Engineer: What is the target, and where does the binder sit?

Analyst: It is a DUF507 family protein from a Deltaproteobacteria bacterium. The site combines a helical surface with neighbouring strands and loops, offering hydrophobic side chains, backbone groups and acidic residues. Every structure and binding outcome here is computed, not measured.

Engineer: The target sequence is: MRLYKSKVPRIADEIVNDLVTEGMIEIDEESEDSDVKAGIEAILMEYIRMDQRLSEQTKDHLAQRAYDHREFRKIKQTLADRKNFGIGDEMLDYLTNQIISWFMVTPHVAEVFAEDHELRRRMVQIFRRHLDVDVTLDREVRARLKNLEEGTLQWEIEYDRVLRELKRKRGIA

The starting minibinder, 66 residues long, is: NKDERKKRRKKLAFEAKTALLRVQKTLKRVLKFAAEGDEEETEEARQRLEKAIAKFRIALRAFLAS

Co-folded model of the target and the binder:
């Protein structure tokens, strides 16, 4: 599962709206929903930047010799673990933890009524609605995009375009 | 093994830290309502503060035992 820059605004908006509507957080009287949305967007954008930097560091680590995809993933996971940075299957736990911690310190959130696990459950559902992709379709799209560097805006635009095209050809909305 | 134990300790440390931050935020609510003279909201916030303190004590104990 990957976090795409194009998804960031909607994910952040849905998190704020859901948690406020459900009475799980209260926004400060002198703040607005958009203040909390902006903070969540910043957390998500920093994750994307950190993941990109980590990938670049992994490539530099391997630049002096031939490597394959298994070696790349192994080194990247090792570097992530050293930085306490959650990638892959750990991404949503990492992101939800960052958001929950930020809620506790930001003046924009007056109170957090829900327990951490309740907040996490709601946010994970929102993340999955925007980021889950059929594994078979994902593999096919990636095979068509080998000439583009993953994680760039150009890659994200082309990923969505090719994914929509494949869904249309297979009769999937 | 050593790596799994280290990951568990880091998780427990994070949980204890976050529980403490919640105590701090909830205390601010109690002090705010008390300063405003809102007795009903003060008592409700105080009950939430008591829960937050209890959870922090549990989370800290779990970390120290790891």
């Amino acid at each position: 599962m990957r976090l795409y820059k194009s998804k960031v605004p909607r994910i952040a908006d849905e998190i704020v709206n859901d948690l406020v509507t459900e009475g799980m957080i209260e926004i400060d009287e002198e703040s607005e929903d958009s203040d909390v949305k902006a903070g969540i967007e910043a957390i998500l954008m920093e994750y994307i930047r950190m993941d990109q930097r980590l990938s670049e560091q992994t490539k530099d680590h391997l630049a002096q010799r031939a490597y394959d995809h298994r070696e790349f993933r192994k080194i990247k996971q090792t570097l992530a673990d050293r930085k306490n940075f959650g990638i892959g299957d750990e991404m949503l736990d990492y992101l939800t933890n960052q958001i929950i911690s930020w809620f506790m310190v930001t003046p924009h959130v007056a109170e957090v009524f829900a327990e951490d696990h309740e907040l996490r459950r709601r946010m994970v559902q929102i993340f999955r609605r925007h980021l889950d992709v059929d594994v078979t379709l994902d593999r096919e799209v990636r095979a068509r995009l080998k000439n583009l560097e993953e994680g760039t805006l150009q890659w994200e635009i082309e990923y969505d375009r090719v994914l929509r095209e494949l869904k249309r050809k297979r009769g999937i909305a | 093994n050593k790596d799994e134990r280290k990951k568990r300790r880091k998780k427990l440390a994070f949980e204890a830290k976050t529980a403490l931050l919640r105590v701090q935020k909830t205390l601010k609510r109690v002090l705010k309502f008390a300063a405003e003279g809102d007795e009903e909201e003060t008592e409700e916030a105080r009950q939430r503060l008591e829960k937050a303190i209890a959870k922090f004590r549990i989370a800290l104990r779990a970390f120290l035992a790891s």

Call the best design so far the template. Binder Lys25, on helix 1, hydrogen-bonds to the backbone of target Phe103, Thr106 and Val109 and rests against Met104. Any binding penalty from Lys25→Tyr?

Analyst: Yes, a large predicted penalty. Tyrosine lies against target Val105 and Pro107, without those hydrogen bonds. The binder shifts, gaining some contacts elsewhere but losing its hold on target Asn84. The ring probably cannot fit where lysine's ammonium group meets the backbone carbonyls.

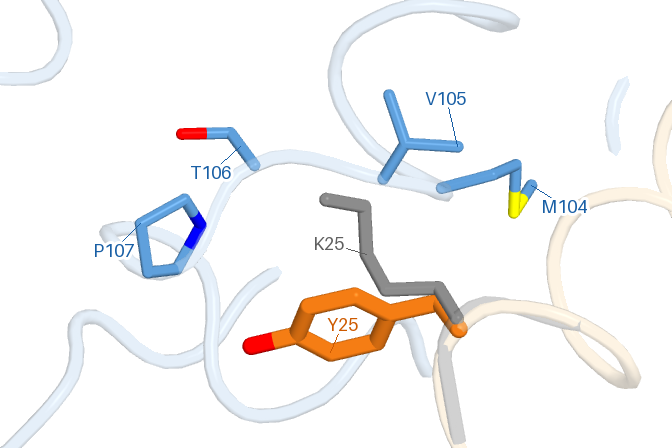
Lys25→Tyr with the old binder laid onto the new pose, showing the old side chain in gray, the new in orange, and target Met104, Val105, Thr106 and Pro107 in blue. Only one of the repeated predictions is pictured each time, with dashes for its possible hydrogen bonds; only those that persist from model to model count as bonds in the text.

Engineer: Binder Leu21, a helical turn away, nestles against target Met104 and Val105. Which way does binding move with Leu21→Ile?

Analyst: Sharply downward, in the prediction. No reliable bound arrangement emerges, so there are no contacts to explain it. Isoleucine branches next to the backbone, which may suit this helical position poorly.

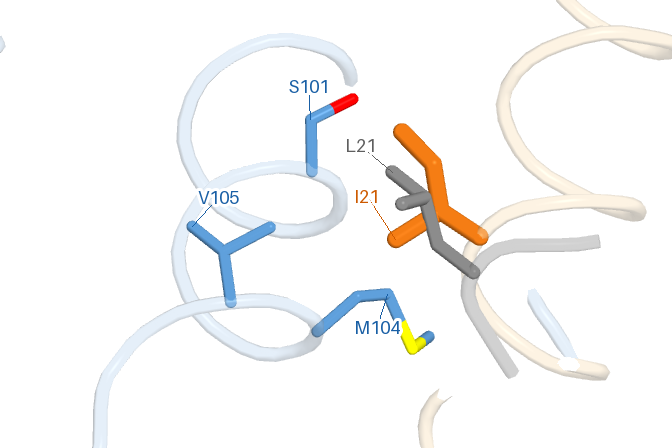
Leu21→Ile beside target Ser101, Met104 and Val105.

Engineer: Back to binder Lys25 and its bonds to the target backbone. True or false: with Lys25→Ile, the mutant no longer binds as well as the template.

Analyst: True, it is predicted to bind far less well. Isoleucine touches target Met104 and Glu111, and binder Leu21 reaches target Ser101. That packing apparently cannot replace the lost hydrogen bonds.

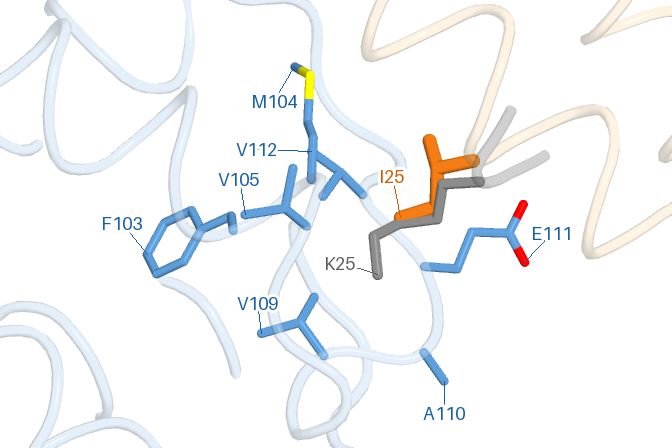
Lys25→Ile among target Phe103, Met104, Val109 and Glu111.

Engineer: On helix 1, binder Arg22 leans on target Met104, hydrogen-bonds to the backbone of Val112 and Ala114, and forms a salt bridge with Asp116. Binder Lys32 only grazes target Glu29. Is Arg22→Met with Lys32→Tyr an upgrade?

Analyst: No, it is a large predicted downgrade. Methionine contacts target Met104 and Val112 without any polar bonds, tyrosine still just brushes target Glu29, and binder Lys10 loses its packing against target Asn84. Losing arginine's network is the likelier cause, though the substitutions are not separated.

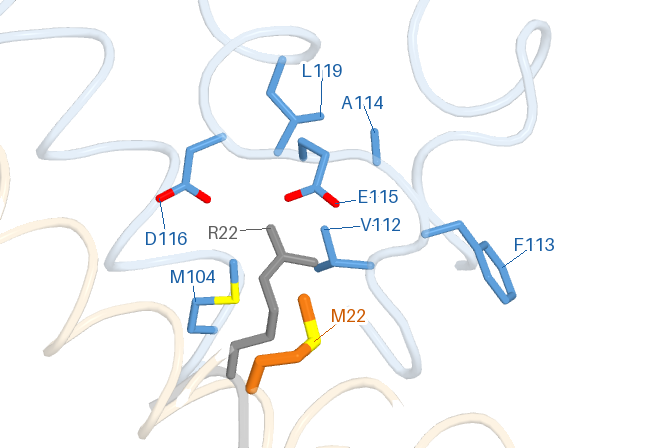
Arg22→Met near target Met104, Val112, Ala114 and Asp116.

Engineer: Binder Arg29, also on helix 1, forms salt bridges with target Glu26 and Glu111 and lies along Ala110 and Glu111. Does the Arg29→Asp mutant outperform the template?

Analyst: No, it is predicted to underperform badly, and its placement is uncertain. A negative charge facing those glutamates probably turns attraction into repulsion.

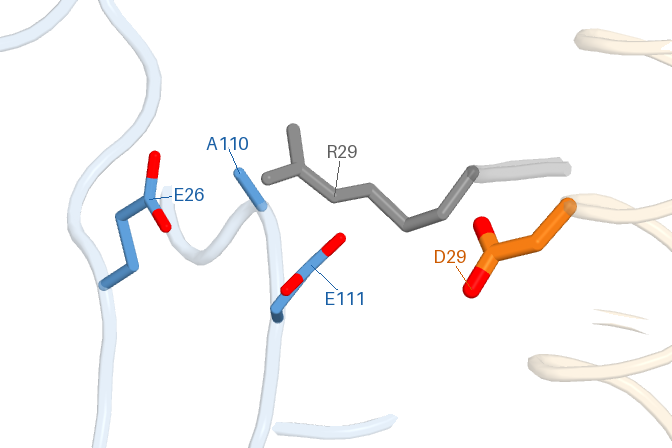
Arg29→Asp with target Glu26, Ala110 and Glu111.

Engineer: Earlier on helix 1, binder Phe14 rests against Asn97 and Ser101 of a target helix. Does Phe14→Tyr favour or disfavour binding?

Analyst: Neither, as modelled. Tyrosine stays against target Asn97 and hydrogen-bonds to its backbone, while binder Thr18 gains a hydrogen bond to target Ser101. The ring no longer touches Ser101, so gains and losses may cancel. The template is unchanged.

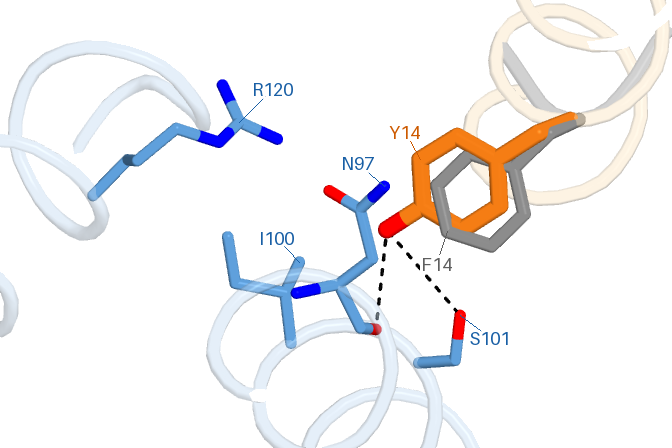
Phe14→Tyr alongside target Asn97, Ile100 and Ser101.

Engineer: Any binding penalty from Arg29→Tyr, replacing the binder's partner for target Glu26 and Glu111?

Analyst: Yes, a heavy one is predicted. Tyrosine touches target Ala110 and hydrogen-bonds to its backbone, but the salt bridges are gone. With neutral and acidic replacements both faring poorly, positive charge seems to matter here.

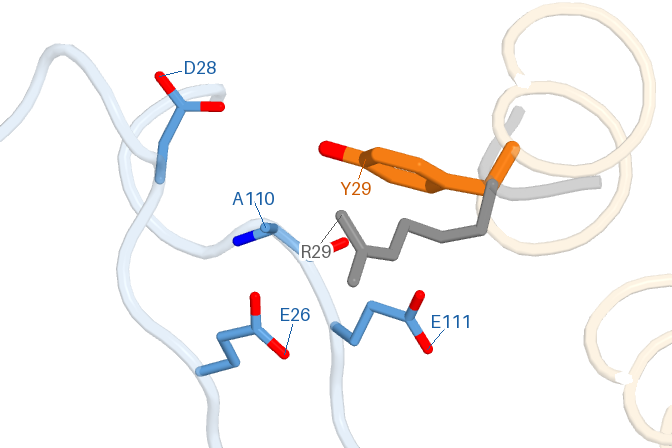
Arg29→Tyr near target Glu26, Asp28, Ala110 and Glu111.

Engineer: Take binder Phe14 again, against target Asn97 and Ser101. In which direction does Phe14→Trp move binding?

Analyst: Upward: predicted binding improves, and this mutant becomes the template. Tryptophan covers target Asn97 and Ile100 and hydrogen-bonds to Ser101, while binder Lys25 gains contact with target Ala110 and Glu111. The indole probably suits this partly polar surface by combining a broad ring with a hydrogen-bond donor.

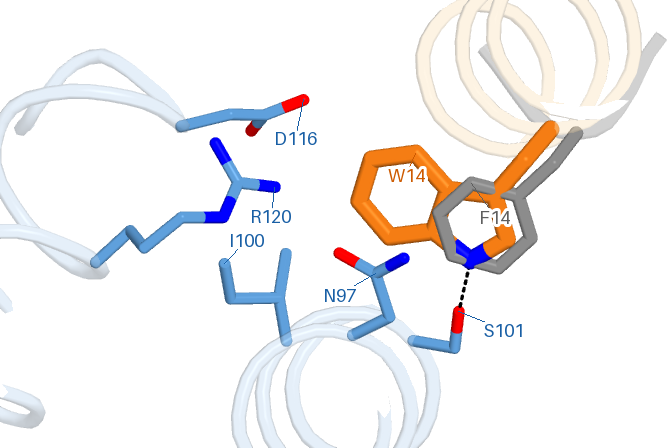
Phe14→Trp beside target Asn97, Ile100 and Ser101.

Engineer: In this template, binder Arg22 touches target Met104 and Val112 and keeps its backbone bonds and its bridge to Asp116. True or false: Arg22→Tyr leaves binding weaker.

Analyst: True, computed binding is far weaker, with no dependable pose. A neutral, rigid ring is unlikely to reproduce the way arginine engages an acid and backbone carbonyls at once.

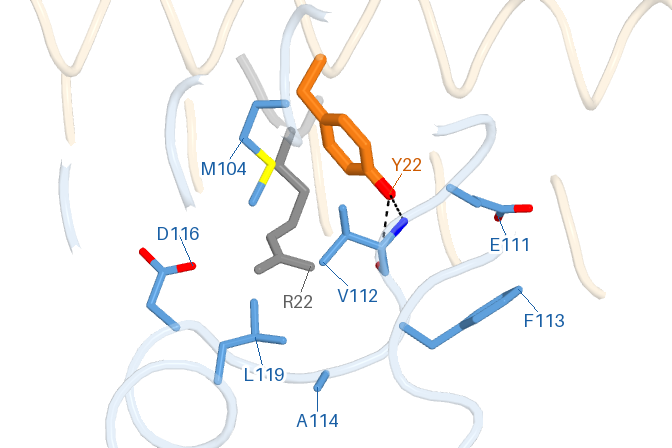
Arg22→Tyr among target Met104, Val112, Ala114 and Asp116.

Engineer: Binder Lys25 bonds to the target backbone and touches Met104, Ala110 and Glu111. Binder Arg48, on helix 2, pairs with target Glu111 and lies against Phe113. Is Lys25→Glu with Arg48→Phe an upgrade?

Analyst: No, the prediction is a steep downgrade, and the binder cannot be placed with confidence. Glutamate cannot donate lysine's hydrogen bonds, and phenylalanine cannot form a salt bridge. Either or both could be responsible.

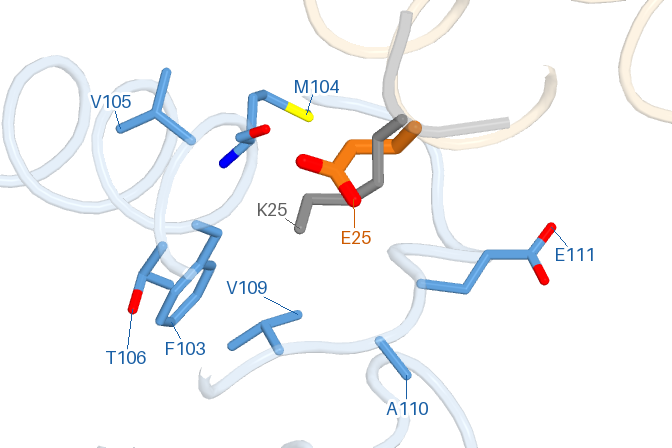
Lys25→Glu, with the mutant laid onto the earlier design's pose, near target Phe103, Thr106, Val109 and Glu111.

Engineer: Binder Lys7, early in helix 1, forms a salt bridge with target Glu90, and binder Arg22 holds target Asp116 and the nearby backbone. Is it correct that Lys7→Arg with Arg22→Ile outperforms the template?

Analyst: No, its predicted binding falls far short, and no trustworthy pose emerges. Position 7 keeps its charge, so suspicion falls on position 22, in line with the other mutants there, but this pair cannot prove it.

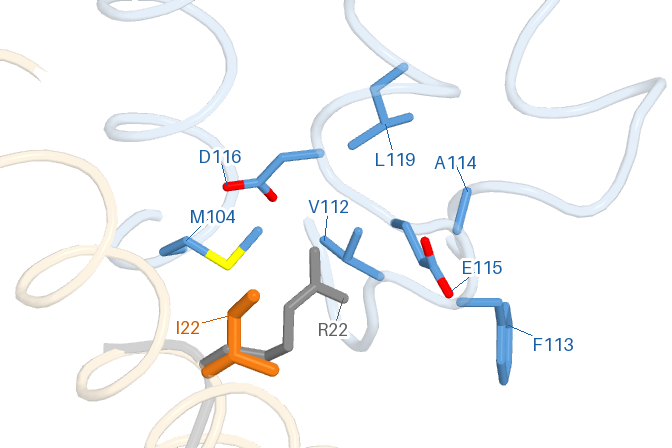
Arg22→Ile with target Met104, Val112, Ala114 and Asp116.

Engineer: Binder Leu21 sits against target Met104 and Val105, next to the backbone bonds made by binder Lys25. Does Leu21→Asn with Lys25→Leu favour or disfavour binding?

Analyst: It strongly disfavours modelled binding and leaves the pose unresolved. Asparagine brings a polar group to a hydrophobic patch, while leucine removes the ammonium group. Both plausibly contribute.

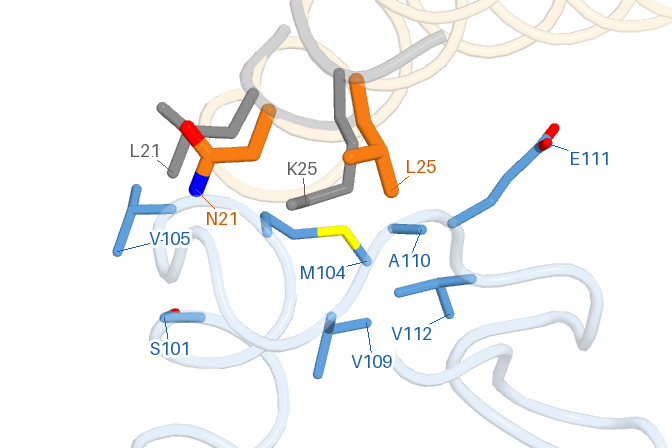
Leu21→Asn and Lys25→Leu, with the mutant laid onto the earlier design's pose, beside target Met104, Val105 and Val109.

Engineer: Any binding penalty from Leu21→Ala, which trims the binder side chain touching target Met104 and Val105?

Analyst: None is predicted, and no bonus either, so the template keeps leucine. Alanine retains contact with target Met104 but not Val105. Bulk seems dispensable here, which suggests that isoleucine's trouble is its shape.

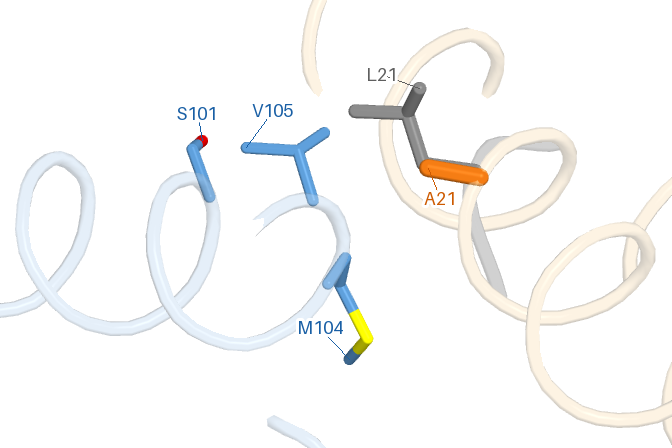
Leu21→Ala near target Ser101, Met104 and Val105.

Engineer: Binder Lys55, on helix 2, forms a salt bridge with Glu115 in a target loop. Which way does binding go with Lys55→Trp?

Analyst: There is no clear predicted change, and lysine stays. Tryptophan makes no lasting contact with the target. The bridge probably contributes little, as is common for ion pairs exposed to water.

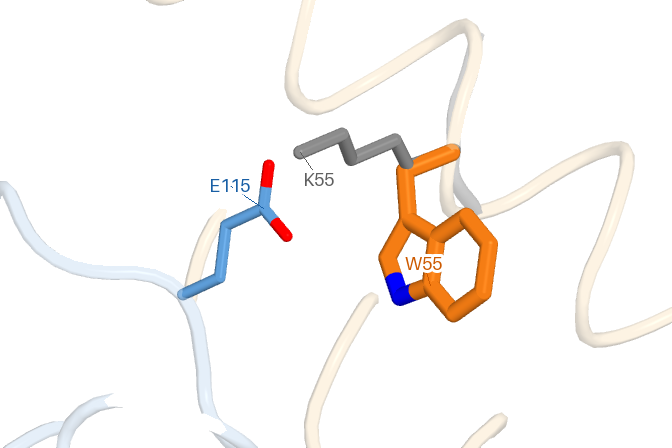
Lys55→Trp with target Glu115.

Engineer: Binder Trp14 covers target Asn97 and Ile100 and hydrogen-bonds to Ser101. True or false: with Trp14→Ser, the mutant binds less well than the template.

Analyst: True, it is expected to bind less well. Serine finds no consistent partner. Binder Thr18 also loses contact with target Met104, as does binder Lys25 with target Ala110 and Glu111. Serine is probably too short to span a gap that the aromatic rings fill.

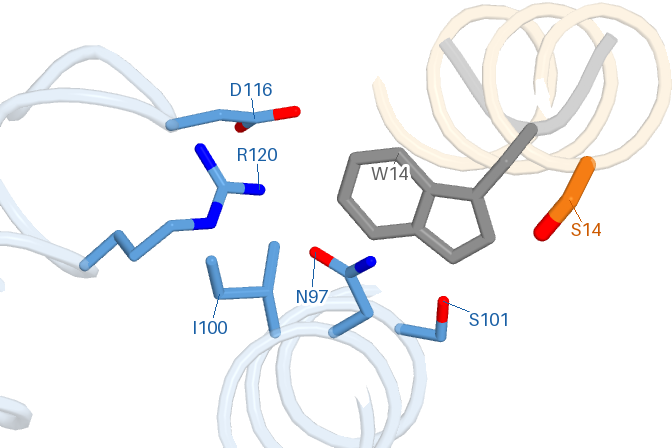
Trp14→Ser alongside target Asn97, Ile100 and Ser101.

Engineer: Binder Arg48 pairs with target Glu111 and rests on Phe113. Is Arg48→Lys an upgrade?

Analyst: No, it is a major predicted downgrade. Lysine keeps the bridge to target Glu111 but loses Phe113. Binder Arg29 also loses its bridge to target Glu26, and binder Lys25 its contact with target Ala110 and Glu111. Charge alone seems insufficient: arginine's flat guanidinium group may lie against the aromatic ring and help position its neighbours.

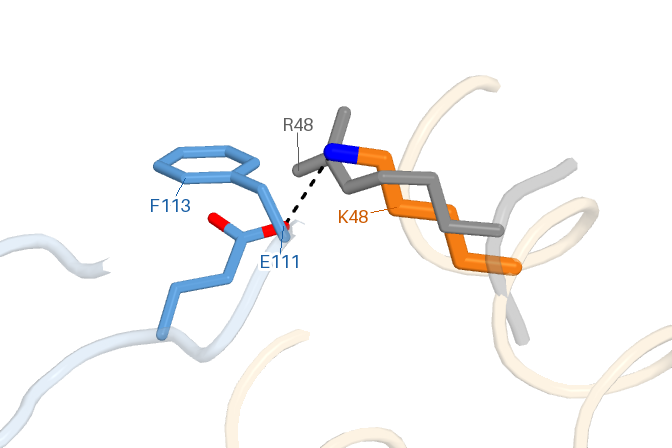
Arg48→Lys beside target Glu111 and Phe113.

Engineer: Binder Leu21 still meets target Met104 and Val105. With Trp14 now in the binder, does Leu21→Ile outperform the template?

Analyst: No, it is again predicted to underperform by a wide margin, without a reliable pose. Since alanine is tolerated, branching near the backbone remains a more plausible cause than lost packing.

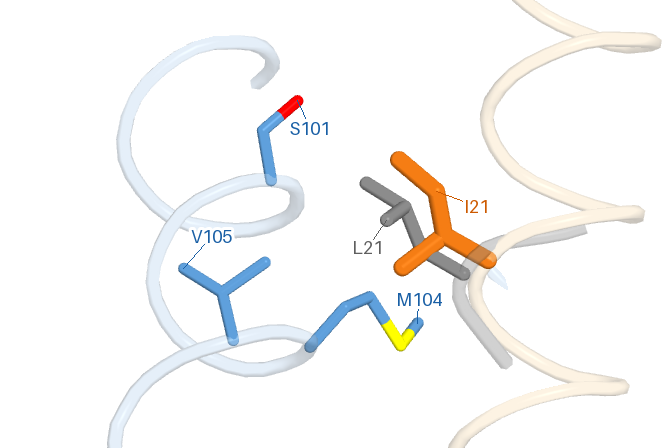
Leu21→Ile with target Ser101, Met104 and Val105.

Engineer: On helix 1, binder Lys10 touches and hydrogen-bonds to target Asn84, and binder Thr18 contacts target Met104. Does Lys10→Asn with Thr18→Val favour or disfavour binding?

Analyst: It favours predicted binding, and both substitutions enter the template. Asparagine keeps the hydrogen bond to target Asn84 without the packing, and valine touches target Ser101 as well as Met104. Binder Lys25 loses contact with target Glu111. Exchanging threonine's hydroxyl for a methyl group may suit the methionine surface, but neither substitution can be credited alone.

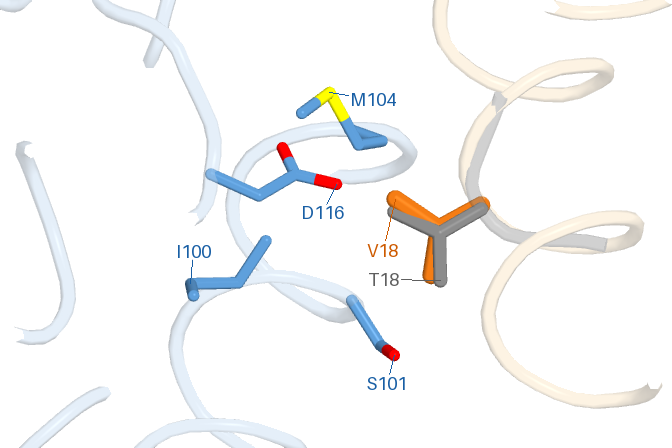
Thr18→Val among target Ile100, Ser101, Met104 and Asp116.

Engineer: Which design is best overall?

Analyst: The one carrying Lys10→Asn, Phe14→Trp and Thr18→Val. It is predicted to bind far better than the start, with a confidently modelled interface. Its sequence is: NKDERKKRRNKLAWEAKVALLRVQKTLKRVLKFAAEGDEEETEEARQRLEKAIAKFRIALRAFLAS

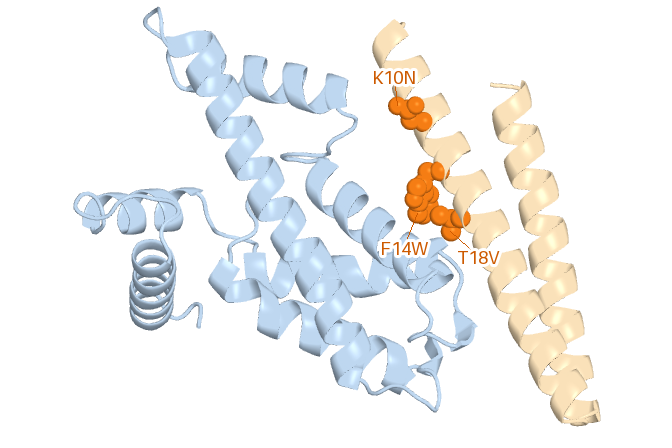
The whole final complex, with the target in pale blue, the binder in pale orange and the side chains that differ from the start as orange spheres.

Engineer: So what does this target want from a binder?

Analyst: The predictions favour specific positive side chains. Binder Lys25 donates hydrogen bonds to the target backbone at Phe103, Thr106 and Val109. Binder Arg22 appears to play a similar part at target Val112 and Ala114 while pairing with Asp116. Binder Arg29 bridges target Glu26 and Glu111, and binder Arg48 engages target Glu111 and Phe113, where even lysine is a poor replacement.

Along the target helix, they favour an aromatic ring at binder position 14, with tryptophan the best of those tried, and leucine or alanine at position 21. Valine at 18 and asparagine at 10 are favoured as a pair, while position 55 appears able to spare its salt bridge.

They argue against isoleucine at binder position 21, a small side chain like serine at 14, and neutral or acidic replacements at 22, 25 and 29. In the modelled mutants, new packing does not make up for losing the polar contacts at those anchors.